# A helical minibinder against a phage head-closure protein

## The starting design

The starting design was a 64-residue minibinder that laid two helices against a head-closure protein from an unclassified Caudoviricetes phage.

Target sequence: MSETIDDVEVLGDDWININTESNTDIGTRMILTNIGKSPALLYEGITKPNKDYNGGKPLTTQNRPYAEIEAKTGSLAIWAKANRGTKSKTTINVQK

Starting binder sequence: SKKIIRRIENVFNSIMSALVKRLNALKKKSGASSEAAKKAEKLLRRIMRDQNGFLIRLKKILSQ

Backbone model:
């Protein structure tokens, strides 16, 4: 089994912490790309959003969508949830 | 080992939720721009960063 963590599986039933799942310290620059089949939502926050929360910034699967997370003091954790129902999932590639 | 990491994450999330509730109460009482609220938020962000770092290091140790 490989310990490589470039790709993070993101589910639709709850938010996951991208920083923790990708082994990336908070405050590190990241480029996030949705390489799966479901759109996702991104949220910057101190706490995990409620599982019912459907705001945040969309990270879609079309037209090479990505999000760049800046490296800076005071950065927050990056949370993600798949946005096509509680049974949906996608994959977010994390480049550092 | 994944079960242990998830359990610790859940404990951390519960602690941070409680602290944010107290921060929000402080902001309501003293104002969101008050010195007390600003100091409390800086502390919470430091705690969040340390928790994330701890989890990352623990995952690496347990995966060996």
């Amino acid at each position: 089994m490989s310990e490589t963590i470039d790709d993070v599986e993101v589910l639709g039933d709850d938010w996951i912490n991208i920083n923790t799942e990708s082994n990336t310290d908070i405050g590190t620059r990241m480029i996030l790309t949705n390489i799966g089949k479901s759109p996702a939502l991104l949220y910057e926050g101190i706490t995990k959003p409620n599982k019912d929360y459907n705001g945040g910034k969309p990270l879609t699967t079309q037209n090479r969508p990505y999000a760049e997370i800046e490296a800076k003091t005071g950065s927050l954790a990056i949370w993600a949830k798949a946005n096509r129902g509680t049974k949906s999932k996608t994959t977010i590639n994390v480049q550092k | 080992s994944k079960k242990i990491i998830r359990r610790i994450e859940n404990v951390f999330n519960s602690i941070m939720s409680a602290l944010v509730k107290r921060l929000n109460a402080l902001k309501k009482k003293s104002g969101a721009s008050s010195e007390a609220a600003k100091k409390a938020e800086k502390l919470l962000r430091r705690i969040m960063r340390d928790q994330n770092g701890f989890l990352i290091r623990l995952k690496k140790i347990l995966s060996q």

All structures and outcomes here were computed, and none reflects a measured affinity.

The binder's second helix made most of the contacts. Its R45 and M48 rested on the target's loop residues I46 and L76, with R45 also hydrogen-bonding to the backbone of target G74. Further along, binder N52, L55, I56 and K59 met the target between the helical T20 and the loop residue I26. On the first helix, V20 lay against target I46 and T47, while R6 and E9 faced target E21.

Each variant was made from the best design so far, the baseline, and compared with it. Replacements always refer to binder positions.

## R to N at position 6, R to F at position 45, M to W at position 48

This variant was far less likely to bind, by the model. It had no reliable pose, so its contacts could not be read. The aromatic rings may have crowded target I46 and L76, but the salt-bridging arginine at position 6 was removed too.

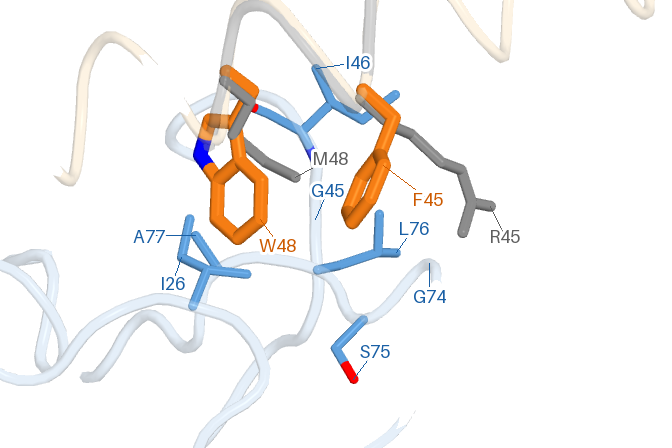
M to W at position 48 and R to F at position 45, overlaid on the baseline pose near target I46 and L76, with old side chains gray, new ones orange and target residues blue. Here and below, any dashes link polar atoms that lie close in one sampled model; a bond that most other predictions lack is treated as absent in the text.

## R to F at position 49

The prediction hardly moved. The arginine had skimmed target I26 and T73 to S75, whereas phenylalanine settled against I26. This nonpolar contact brought no evident benefit, and the replacement was not kept.

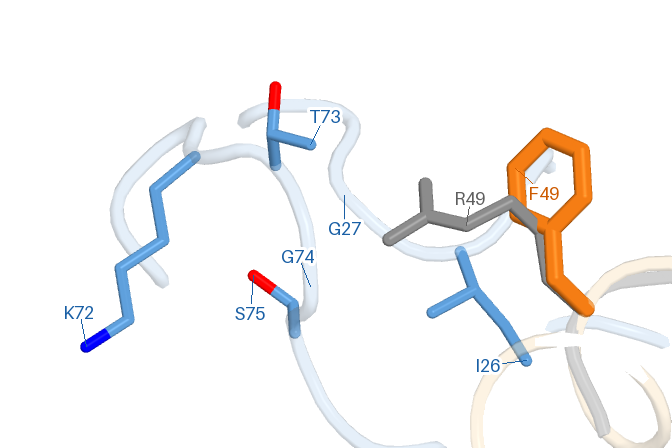
R to F at position 49, near target I26 and T73 to S75.

## N to Q at position 13, M to Q at position 16, I to L at position 56

A large predicted loss followed, and the binder could not be placed with confidence. Its N13 and M16 had only grazed the target, while I56 had rested on target N23 and T24. No single replacement could be blamed.

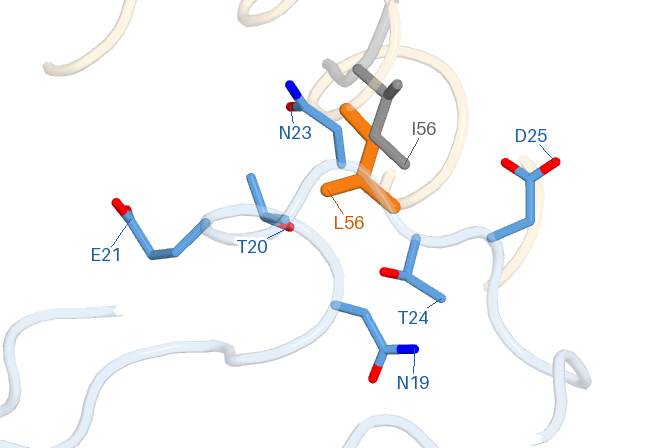
I to L at position 56, overlaid on the baseline pose near target N23 and T24.

## R to N at position 6, M to S at position 16, S to F at position 63

The model judged this variant less likely to bind. Neutral N6 lost the salt bridge to target E21, S16 no longer reached target I46, and F63 stayed off the interface. New packing by binder L44 and I56 apparently did not compensate.

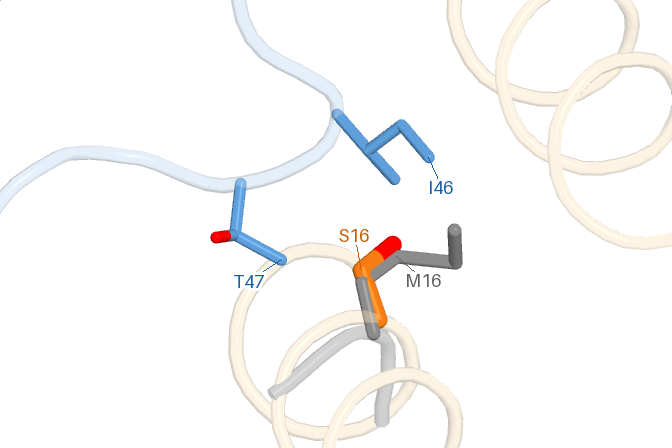
M to S at position 16, near target I46 and T47.

## M to Q at position 48

This replacement gave a predicted gain and became the baseline. Methionine had nestled among target I26, I46, L76 and A77. Glutamine kept that packing except at L76, and added hydrogen bonds to the backbone of target G45, I46 and A77. Loops often leave backbone groups unpaired, and an amide with roughly methionine's reach probably satisfied them while still filling the space.

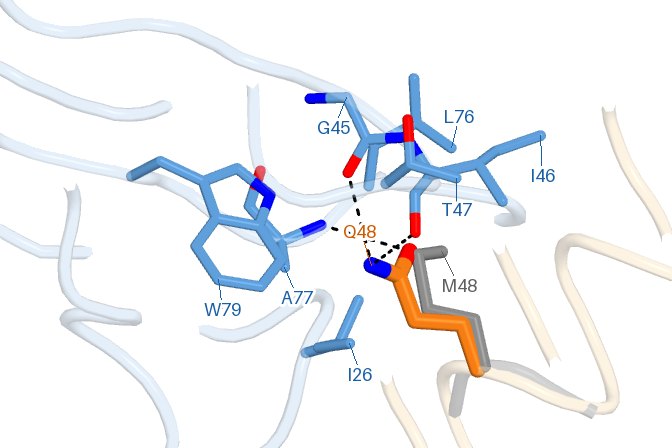
M to Q at position 48, among target I26, G45, I46 and A77.

## N to W at position 13

Predicted binding fell sharply. Asparagine had brushed target K48 and W79. Tryptophan leaned on K48, but binder V20 lost its packing on target I46, and binder R45 its hydrogen bond to target G74. The bulky ring may have shifted the binder's seating.

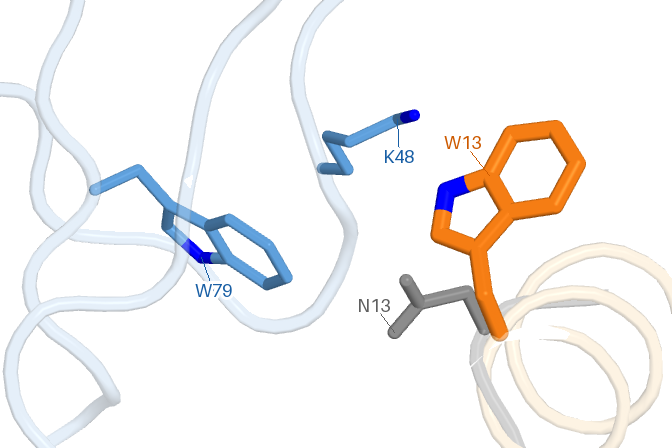
N to W at position 13, near target K48 and W79.

## N to D at position 13, L to H at position 23, S to A at position 63

The variant was about as likely to bind, by the model, and the baseline stood. Despite its negative charge, D13 formed no salt bridge with target K48 and kept only the asparagine's light contacts. Positions 23 and 63 remained outside the interface.

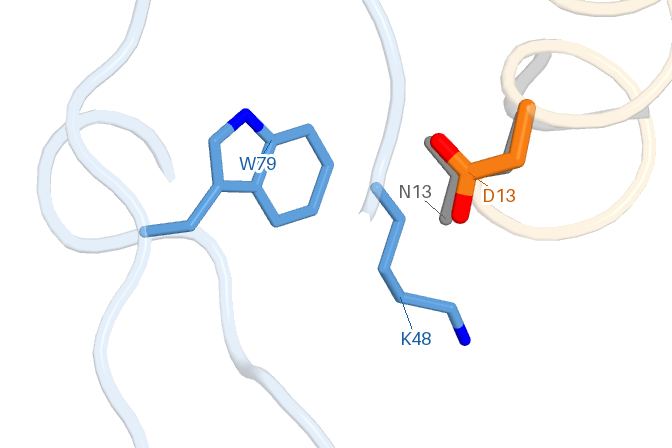
N to D at position 13, near target K48 and W79.

## E to L at position 9, I to F at position 56, K to N at position 59

Together these produced a large predicted loss, with no dependable pose. Binder K59 had hydrogen-bonded to target N23 and the T20 backbone, which a shorter asparagine might not reach. Phenylalanine may also have fitted poorly against target N23 to D25, though neither effect was separated from the change at position 9.

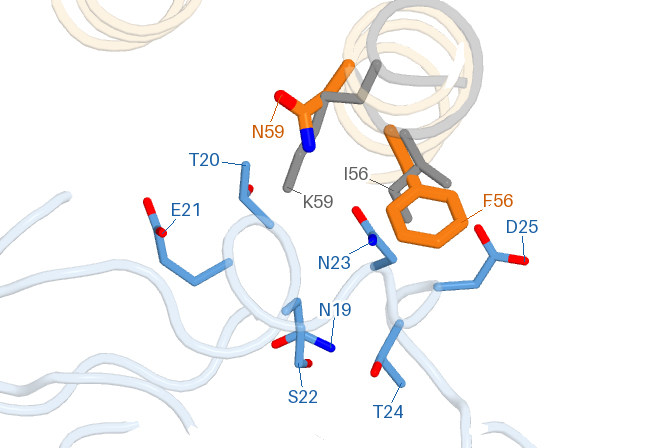
I to F at position 56 and K to N at position 59, overlaid on the baseline pose near target T20 and N23 to D25.

## A to S at position 36, N to Q at position 52, L to I at position 55

Binding became far less likely in the model. Binder N52 had hydrogen-bonded to the side chain of target T20 and the backbone of T20 and T24. The longer glutamine bonded to target N17 instead. Since I55 still met target T20 and S36 made no lasting contact, the lost network was the likeliest cause, although it was not isolated.

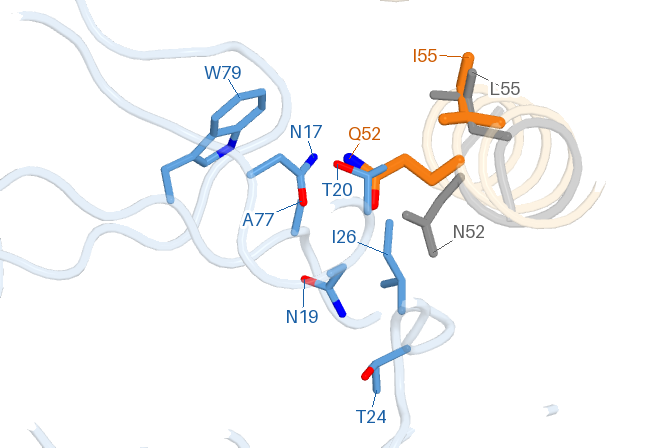
N to Q at position 52 and L to I at position 55, near target N17, T20 and T24.

## R to K at position 6, M to I at position 16, G to R at position 53

The result was a predicted loss. Binder I16 packed against target I46, and R53 formed a salt bridge with target D25. However, K6 did not preserve the bridge to target E21, and binder V20 lost its packing on target I46 and T47. The losses seem to have outweighed the additions.

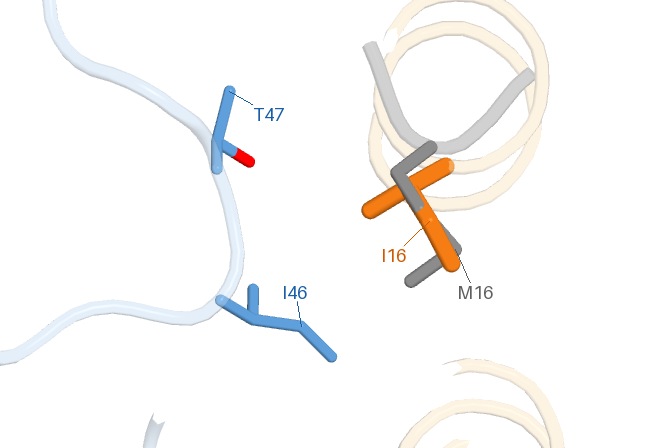
M to I at position 16, near target I46 and T47.

## I to V at position 5, V to A at position 20, R to I at position 45

This variant was more likely to bind, by the model, and all three replacements were carried forward. Binder I45 lay against target G74 and L76, giving up the arginine's backbone hydrogen bond and its contact with target I46. Binder A20 only grazed target T47, and V5 stayed clear. Elsewhere, binder N13 gained packing on target K48, and N52 on target N19. A compact nonpolar residue may have suited the surface around L76, but the gain belonged to the combination.

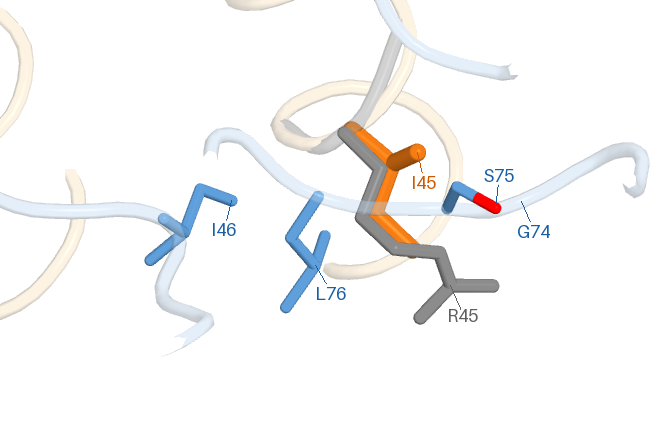
R to I at position 45, near target I46, G74 and L76.

## I to L at position 45, N to Q at position 52, L to G at position 55

The predicted loss was large, and no trustworthy pose emerged. Glutamine may again have disrupted the hydrogen bonds at position 52. Glycine, which tends to destabilize helices, also removed the side chain that had covered target T20.

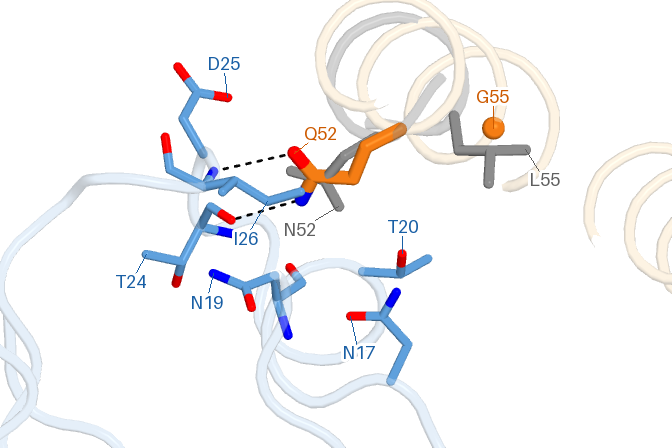
N to Q at position 52 and L to G at position 55, overlaid on the baseline pose near target T20, T24 and I26.

## M to A at position 16

Alanine made binding less likely, by the model. In this baseline M16 rested on target I46, whereas A16 merely brushed target T47. Binder N13 and I45 also lost contacts, although R49 gained some with target I26. Methionine's nonpolar reach probably helped seat the first helix.

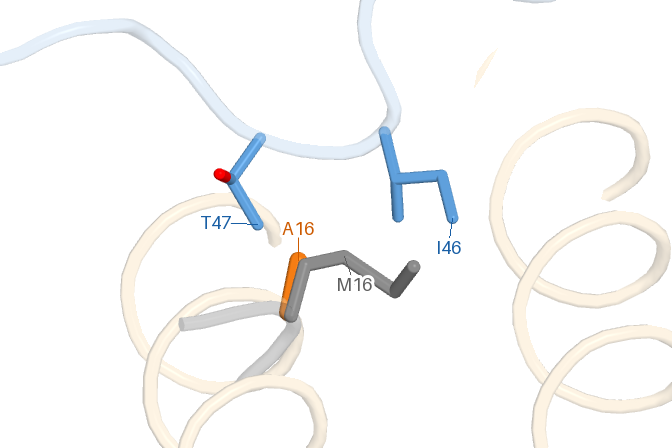
M to A at position 16, near target I46 and T47.

## E to Q at position 9

The prediction was essentially unchanged, so E9 stayed. Glutamine removed a negative charge close to target E21, but binder N13 and L44 lost their packing on target K48 and I46, respectively. Either the repulsion mattered little or the effects cancelled.

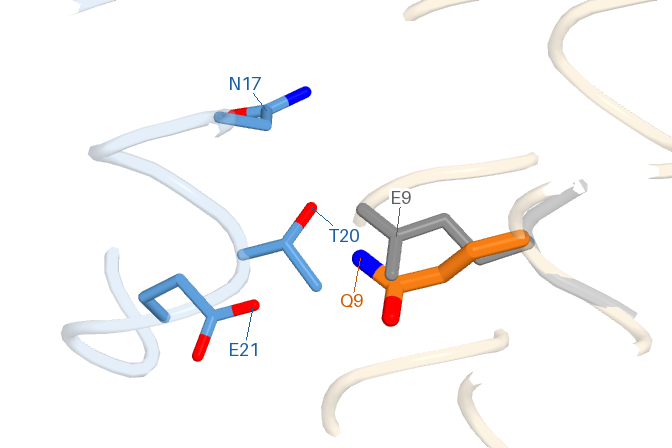
E to Q at position 9, near target T20 and E21.

## N to L at position 52

This replacement brought a predicted loss. Leucine fitted against target N19, D25 and I26 but could not make asparagine's hydrogen bonds to target T20 and T24. Because the side chains are similar in size, the result suggested that the amide itself mattered.

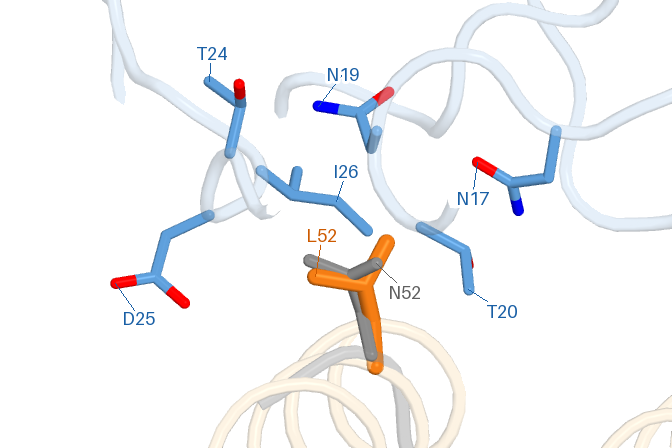
N to L at position 52, near target N19, T20 and T24 to I26.

## M to G at position 16, R to G at position 49, I to E at position 56

The model found this variant much less likely to bind and left its pose uncertain. The side chains that had packed on target I46, N23 and T24 were gone. The glycines may also have loosened both helices, and E56 may have been repelled by target D25.

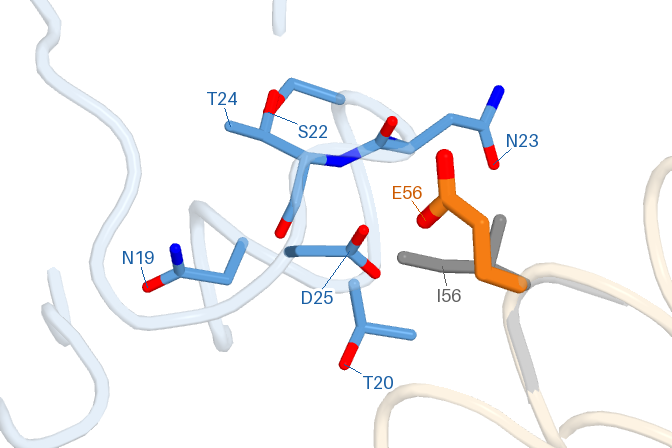
I to E at position 56, overlaid on the baseline pose near target N23 to D25.

## The final design and the target's preferences

The best design combined I to V at position 5, V to A at position 20, R to I at position 45 and M to Q at position 48. By the model, it was more likely to bind than the start, and its interface was predicted with confidence.

Final binder sequence: SKKIVRRIENVFNSIMSALAKRLNALKKKSGASSEAAKKAEKLLIRIQRDQNGFLIRLKKILSQ

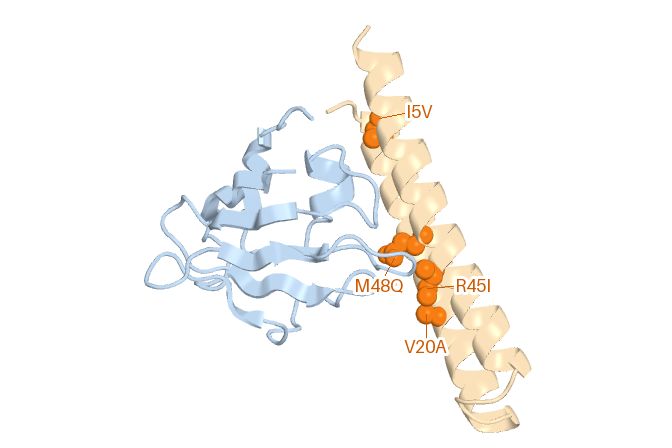
The final complex, with the target pale blue, the binder pale orange and the side chains that differ from the start as orange spheres.

The predictions favored an interface carried by the second helix, with amides matched to the target's backbone: glutamine at position 48 for target G45, I46 and A77, and asparagine at position 52 for target T20 and T24. Nonpolar packing surrounded them, including methionine at position 16 against target I46. Binder I45, L55, I56 and the hydrogen-bonding K59 extended this face, though they were changed only in combinations.

The predictions disfavored leucine, and probably glutamine, at position 52, a short side chain at position 16, and tryptophan at position 13. New contacts did not help when established hydrogen bonds at position 52 were lost in exchange.